# Edits to a minibinder against a halobacterial DUF726 protein

An aspartate on one of the target's helices sat at the heart of this site, paired with binder arginines and flanked by aromatic side chains. The target was a DUF726 domain-containing protein from Halobacteria, or possibly one domain of it, and the binder had 79 residues. Every structure and effect here was predicted, and none was measured.

Target: MRRRTFLTGAAATTTAVAGTGIASAGGDGNDELDAPTDYPGVSTRDHFEINWYGAVERVEGTYSYDSRGDWETYDDGDELMLFVHGWRTEDDDDGDIDGAYTAEEALVEQGYDPTGAVYTWDADKGGGVDDGWYEAQEIAAENGPKLANFLLDWQAEDGRPVRVVAHSLGAQVVCEAAKNLSAWGHSDVVESLVLVGGAADNEALAVDGEYGPGLADAAETVLNCYKTDDSVLEWAYSLGELNAAVGETGVDGTPPANMTEVDVTDVVPDHYSYPELKADGGCMDVVVEHW

Starting binder: RRRFRFPEDANDPAAAEYRVRARQLLGQLPEVDEDELTPEQRQRIEAFRRGDYPDAGSPEGRQALADLERDVEELQRLA

Backbone model:
């Protein structure tokens, strides 16, 4: 094995990298904290199913979402931090809320004390040889309008600043939400969009790409924390993608003017650590410094 | 202290679709002088901005949304 694999045996290292490449973005990290079981969230869980011939089917409305947890008990911050988890994160094992809670506590450690919440979605549907990767990408795209609608509801009903932190495939949810907000004629809906280990096409976030204009319109600032040796993104984007992930390379092209990019390769040890406590290799100090 | 409360119908697909369509139309309004709005257009637009519109499932709700769509089209032709 040539790269960072943890094994040196040729056959084992090749197979192990491919076979172990993807774990959940926030729910499966070794260093996650245990959230309160009633941690607040926005949920689109079970809005999607895999039908009898293996295709993604949306079984709820295009824009509808559910609440979860106890917002009244935990809503004590001056701003909302919404954590959008990544691929394979499950709700059955509390991986969704544990990831978001860990991100909140990592931000608190750095001096930012928000109301924290999770955006929990069907990142774990499908299967086959790609372990549901393409189904999850399709579902992530269809979550864009749902998240955009929540953000507008928050703006209308509350209006406190919102900062969104997206990990891995959660970045595609956020990029799609920003695209919808821009297309609907809304700007500066959120204070910040933060991508950590983002699983989105690196050309798509350029000013002339699919997501660049939406990111420029929908948020006051965008931060991309990327890791050039992120082996999970390298594996996922070798499955047939034309380009690399923005979380591995940064934007390929001219980034939107409101985007800052930070190379966290030497800070963050792996794909799962970005939103964790500093002692566990998180980069939330970089995030808070940018804020 | 103010706290976020989910819209009562956040998980109702028809109501969510209505709310999004209304907000899309509001976001597509061109910048026009106040003198270019009829009193009826001004009142309708301000009601939609407040969320003060009829039930999405009612004939009145459907008509209000159709009227807002017409306002956007008319104002875009003026812009």
């Amino acid at each position: 094995m040539r790269r960072r694999t943890f094994l040196t045996g040729a056959a084992a290292t090749t197979t192990a990298v491919a076979g172990t490449g993807i774990a959940s973005a926030g729910g499966d990290g070794n260093d996650e904290l245990d959230a309160p079981t009633d941690y607040p969230g926005v949920s689109t869980r079970d809005h999607f199913e895999i039908n009898w011939y293996g295709a993604v089917e949306r079984v709820e409305g295009t824009y509808s979402y559910d609440s979860r947890g106890d917002w009244e008990t935990y809503d004590d911050g001056d701003e909302l931090m919404l954590f959008v988890h990544g691929w394979r994160t499950e709700d059955d094992d509390d991986g969704d809320i544990d990831g978001a809670y860990t991100a909140e506590e990592a931000l608190v450690e750095q001096g930012y004390d928000p109301t924290g919440a999770v955006y929990t979605w069907d990142a774990d549907k499908g299967g086959g040889v790609d372990d549901g990767w393409y189904e999850a990408q399709e579902i992530a795209a269809e979550n864009g309008p749902k998240l955009a609608n929540f953000l507008l509801d928050w703006q209308a009903e509350d209006g406190r600043p919102v900062r969104v932190v997206a990990h891995s495939l959660g970045a595609q949810v956020v990029c799609e939400a920003a695209k919808n907000l821009s297309a609907w004629g809304h700007s500066d809906v959120v204070e910040s969009l933060v991508l950590v280990g983002g699983a989105a096409d690196n050309e798509a976030l350029a000013v002339d790409g699919e997501y660049g204009p939406g990111l420029a319109d929908a948020a006051e600032t965008v931060l991309n924390c990327y890791k050039t040796d992120d082996s999970v993104l390298e594996w996922a984007y070798s499955l047939g993608e034309l380009n690399a992930a923005v979380g591995e390379t940064g934007v390929d092209g001219t980034p939107p003017a409101n985007m800052t990019e930070v190379d966290v390769t030497d800070v963050v040890p792996d794909h799962y650590s970005y939103p964790e406590l500093k002692a566990d290799g998180g980069c939330m100090d970089v995030v808070v410094e940018h804020w | 202290r103010r706290r976020f409360r989910f819209p009562e119908d956040a998980n109702d697909p028809a109501a969510a679709e209505y709310r999004v369509r209304a907000r899309q139309l509001l976001g597509q309004l061109p910048e026009v002088d106040e003198d270019e709005l009829t009193p009826e257009q001004r009142q309708r637009i301000e009601a939609f901005r407040r969320g003060d519109y009829p039930d999405a499932g009612s004939p009145e709700g459907r008509q209000a949304l159709a009227d807002l769509e017409r306002d956007v089209e008319e104002l875009q032709r003026l812009a």

That aspartate was D153. The binder's first helix lay across it and target Y63 and W184, while its N-terminal loop set F4 and F6 against the aromatic patch around target F150. Each variant was built on the best design so far, called the reference, and compared with it.

## 1. R19M

As a result of R19M, predicted affinity fell sharply. R19, on the binder's first helix, had formed a salt bridge with target D153. Methionine has no charge to offer a carboxylate, and the variant found no reliable pose.

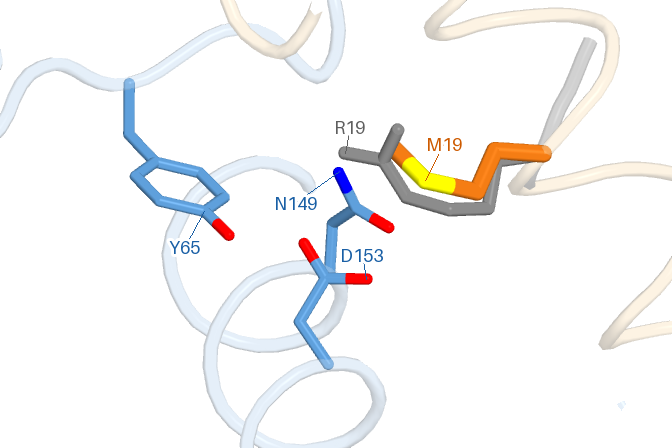
R19M near target Y65, N149 and D153, with the old side chain gray, the new one orange and target residues blue. Throughout, dashed lines are the polar contacts of just the one model drawn; the text goes by what most predictions agree on, which may be fewer bonds.

## 2. R5D

With R5D, the modelled association seemed to hold. Arginine and aspartate alike only grazed target E157 from the binder's loop, which probably explains why reversing the charge mattered so little. The reference was kept.

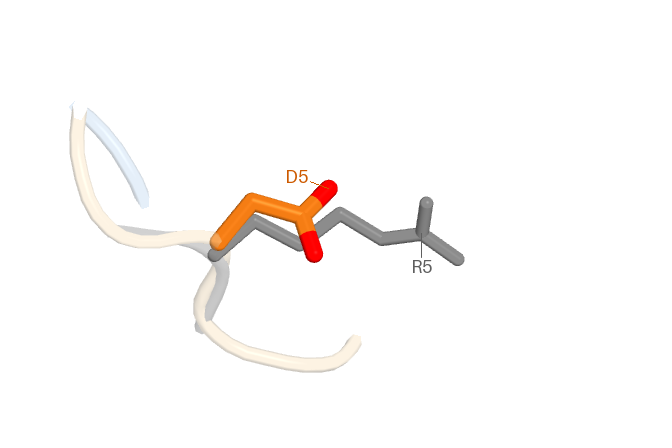
R5D, with no target residue close enough to draw.

## 3. R1H/A16V

R1H/A16V left predicted binding about level with the reference. Binder R1 had made a salt bridge to target D75 and backbone contacts nearby; histidine instead hydrogen-bonded to target R160, removing a close pairing of like charges. On the helix, A16 had rested on target Y63 and S64, whereas valine only brushed Y63 and N149. Binder A10 also lost its hold on target Y65. Gains and losses may have cancelled, and neither edit was kept.

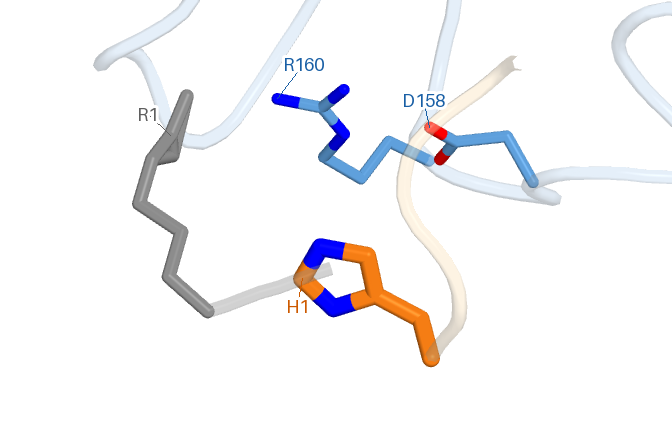
R1H near target D158 and R160, with the old binder laid onto the new pose.

## 4. P13L

The predicted effect of P13L was much weaker binding. P13, early in the binder's first helix, had sat against target G61, and with leucine no convincing pose emerged. A compact ring that favors the start of a helix may suit this close approach better than a longer, branched side chain.

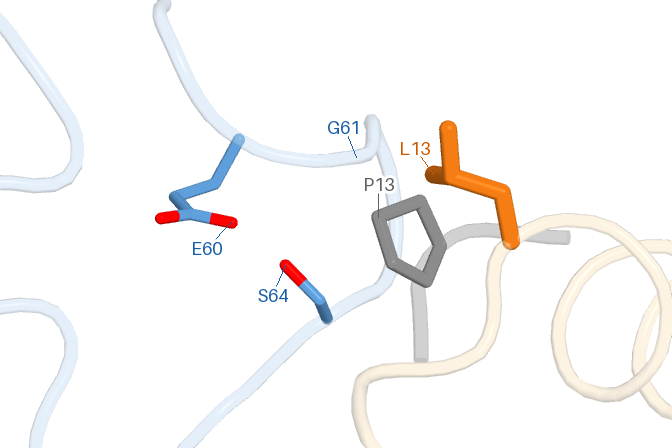
P13L near target E60, G61 and S64.

## 5. F6H

For this binder, F6H hindered modelled binding. F6 had reached from the loop into a largely hydrophobic patch formed by target V42, Y65, S67, W71 and F150. Histidine, smaller and more polar, probably filled it poorly, and the variant could not be placed with confidence.

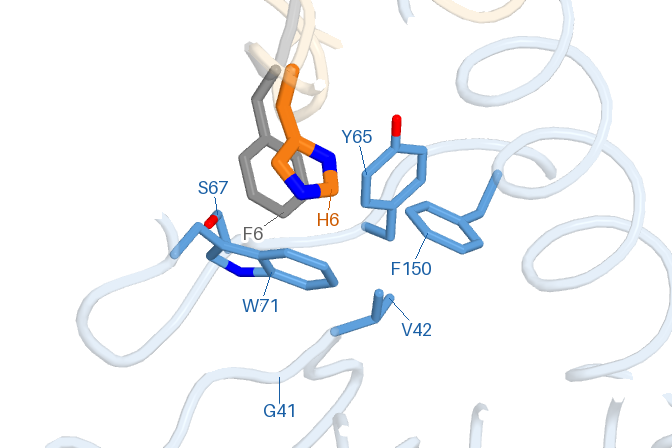
F6H among target V42, Y65, S67, W71 and F150.

## 6. N11L

Following N11L, the target was predicted to be bound less well than by the reference. Loop residue N11 had only skimmed target S64, Y65 and D66, yet leucine left the pose uncertain. Such light contacts do not explain the loss, though asparagine may have helped shape the loop.

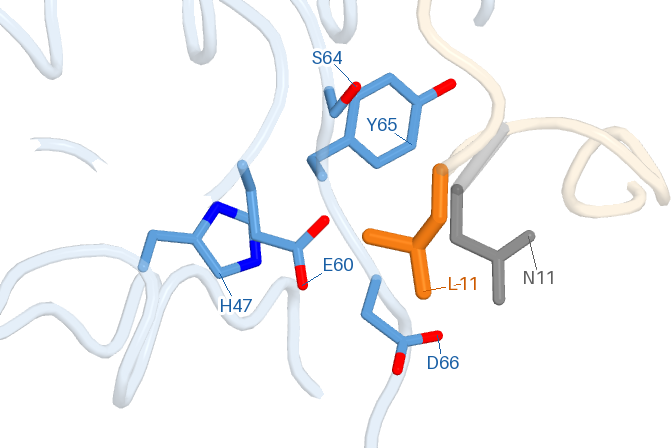
N11L near target S64, Y65 and D66.

## 7. R5F

As a result of R5F, computed affinity decreased. Phenylalanine grazed target E157 just as arginine had, so the contacts offer no explanation. Since aspartate was tolerated, an exposed hydrophobic ring seems a likelier culprit than the missing positive charge.

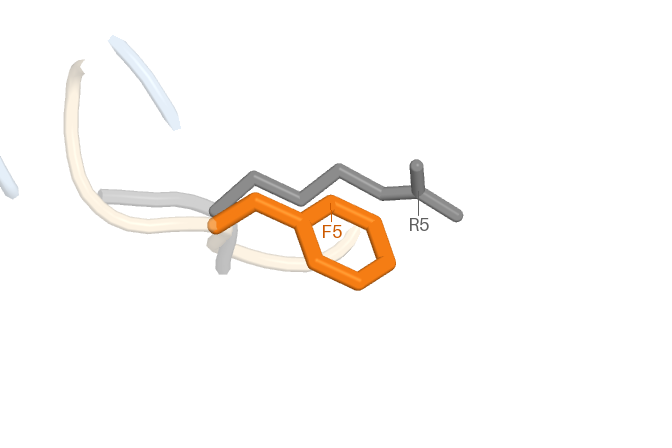
R5F, with no target residue within drawing range.

## 8. R3K/P30Q

With R3K/P30Q, the predicted association seemed to improve. In the loop, K3 kept the hydrogen bond R3 had made to the backbone of target E72, and also lay against E72 and D75, acidic neighbors that suit a lysine. On the helix, Q30 brushed target G185, where proline had made no lasting contact. Binder F4 gained packing on target W71 and a backbone hydrogen bond to D75. Neither edit can be credited alone, and both entered the reference.

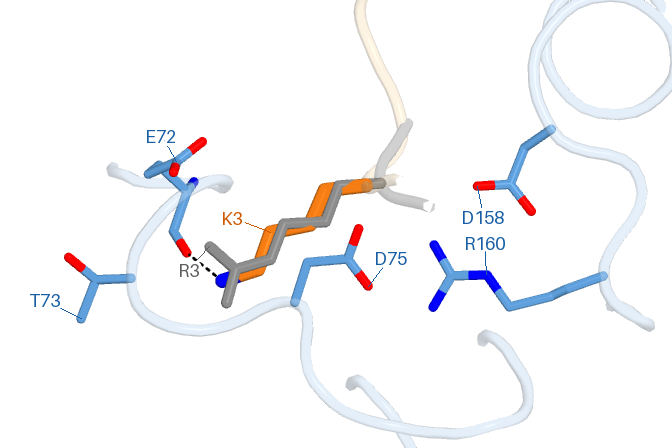
R3K near target E72, T73 and D75.

## 9. A10V

A10V improved predicted binding relative to the reference. Like alanine, valine lay against target Y65 and shared a backbone hydrogen bond with it, while binder P7 gained contact with target E157. The branched side chain may have covered the tyrosine better or steadied the extended loop. V10 was carried forward.

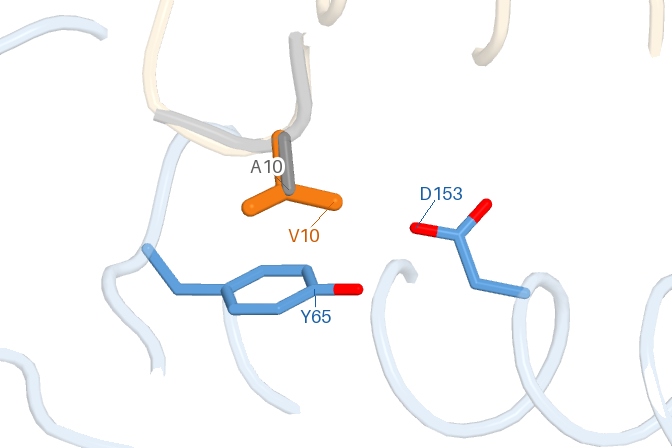
A10V near target Y65 and D153.

## 10. R1Y

The expected effect of R1Y was far weaker binding. Binder R1 had hydrogen-bonded to the backbone of target D75, D76 and G77 and formed a salt bridge with D75; tyrosine gave no dependable pose. Histidine had been tolerated alongside A16V, so a bulky ring beside this acidic loop may have mattered more than the lost charge.

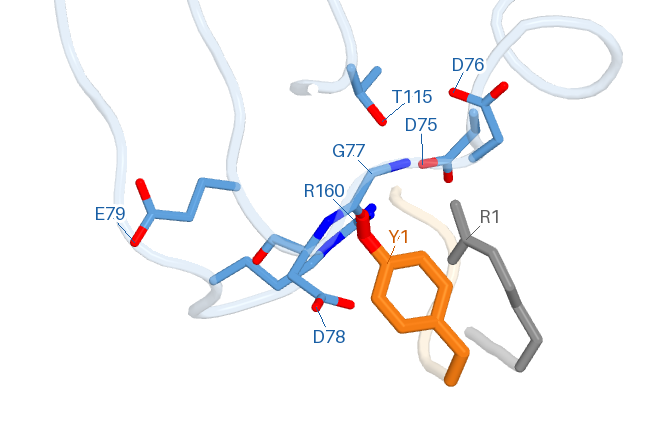
R1Y near target D75, D76, G77 and R160.

## 11. F4R/F6L

For this binder, F4R/F6L severely hindered predicted binding. Between them, the loop phenylalanines had covered target Y65, W71, F150 and W154. The variant adopted a different pose, with R4 at target R88 and Y272, and L6 on V232 and W235. Losing both rings probably released the loop from its aromatic patch, though the edits' shares cannot be separated.

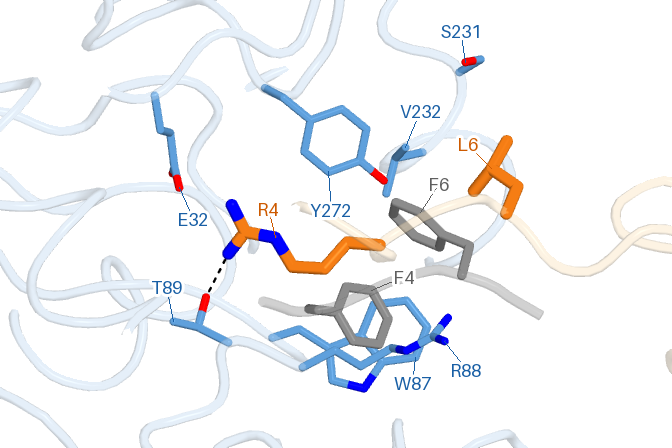
F4R/F6L near target R88, V232 and Y272, with the old binder laid onto the new pose.

## 12. R5Q

Following R5Q, the target was expected to be bound about as well as before. Glutamine stayed at the fringe of target E157, and binder R1 lost its contacts with target D76 at no evident cost. The result fitted an exposed position that accepts polar side chains, and the reference stood.

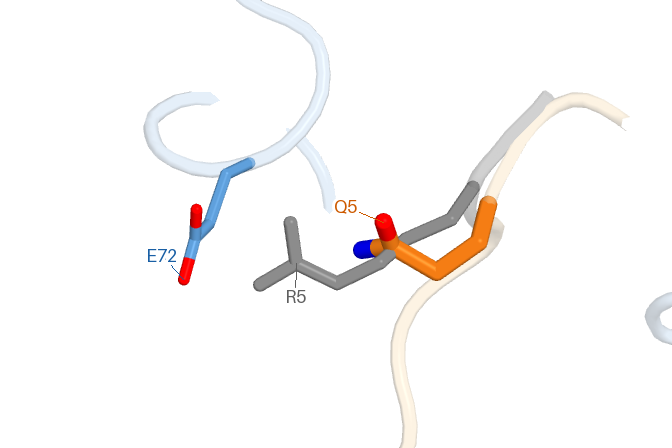
R5Q near target E72.

## 13. R23E

As a result of R23E, modelled affinity dropped steeply. From the binder's helix, R23 had lain on target L152, hydrogen-bonded to N149 and formed a salt bridge with D153. Glutamate would bring a carboxylate up to that aspartate, and repulsion plausibly explains why no settled pose appeared.

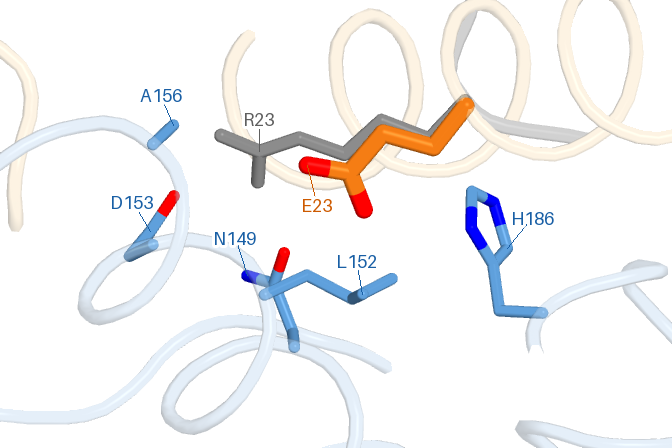
R23E near target N149, L152 and D153, with the variant laid onto the earlier design's pose.

## 14. R19K

With R19K, the predicted association seemed to deteriorate greatly. Lysine kept the salt bridge to target D153, but the binder's loop contacts shifted: F4 left target W71 and picked up D153, and R1 let go of target D76. Taken with R19M, this suggested that the position needs arginine's reach or its broad, flat guanidinium, beyond charge alone.

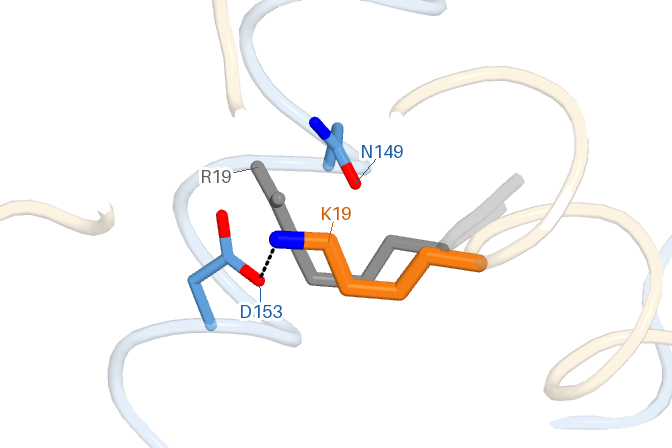
R19K near target N149 and D153.

## 15. R23Y

R23Y strengthened predicted binding relative to the reference. Tyrosine gave up the salt bridge to target D153 and the hydrogen bond to N149, but hydrogen-bonded to both the side chain and backbone of D153. Packing on target L152 and D153 remained, as did the backbone bond to H186. With binder R19 already answering the aspartate's charge, a rigid ring bearing a hydrogen-bond donor may have fitted better than another arginine. Y23 joined the reference.

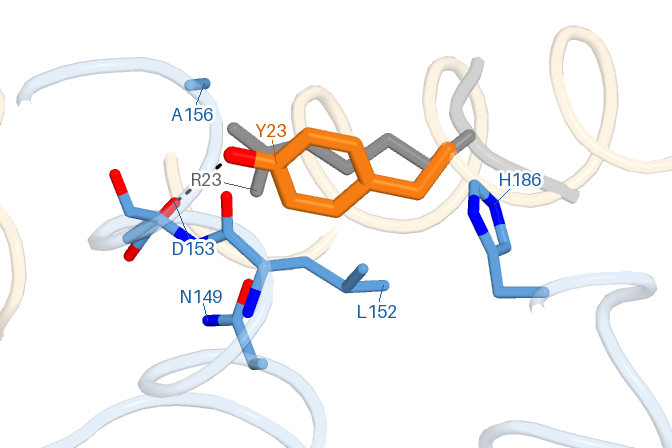
R23Y near target L152, D153, A156 and H186.

## 16. Q30M

The computed effect of Q30M was weaker binding. Q30 had lightly touched target G185 and H186 from the binder's helix, whereas methionine made no persistent contact. Binder K3 also lost its packing on target E72. A polar amide may suit this rim better, although such faint contacts make that uncertain.

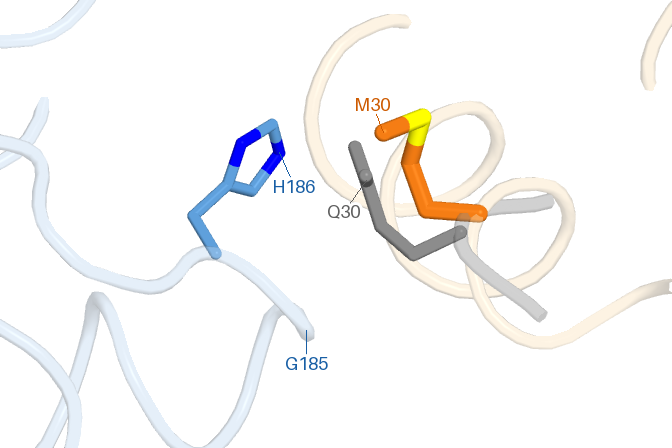
Q30M near target G185 and H186.

## 17. R1E

For this binder, R1E was predicted to be roughly neutral. In this reference, R1 lay along target D76 and G77, close to the like charge of R160 and no longer salt-bridged to D75. Glutamate made no stable contact, so those interactions appeared dispensable here. The edit was not kept.

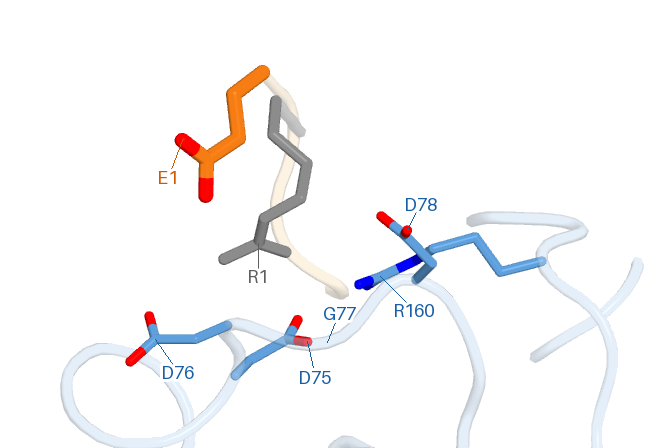
R1E near target D75, D76, G77 and R160.

## What the target wants from a binder

The best design carried R3K/A10V/R23Y/P30Q. It had a confidently modelled interface and was predicted to bind far better than the starting binder.

Final binder: RRKFRFPEDVNDPAAAEYRVRAYQLLGQLQEVDEDELTPEQRQRIEAFRRGDYPDAGSPEGRQALADLERDVEELQRLA

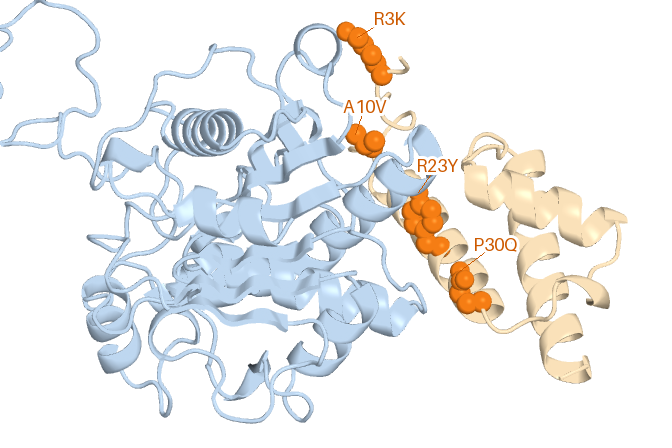
The whole final complex, with the target pale blue, the binder pale orange and side chains that differ from the start as orange spheres.

The predictions favored a helix presenting arginine at binder position 19 and tyrosine at 23 to target D153, with proline at 13 against target G61. Binder V20 and Q24 lay on target W184 but were never varied. In the binder's loop, the predictions favored phenylalanines at 4 and 6 on the aromatic patch around target W71 and F150, valine at 10 on Y65, and asparagine at 11. Lysine at 3 and glutamine at 30 were favored as a pair.

Binder positions 1 and 5 tolerated even charge reversal, but not the large aromatic rings tried there. The other things to avoid, by these predictions, were methionine or lysine at 19, an acid at 23, histidine at 6 or the loss of both phenylalanines, leucine at 11 or 13, and methionine at 30.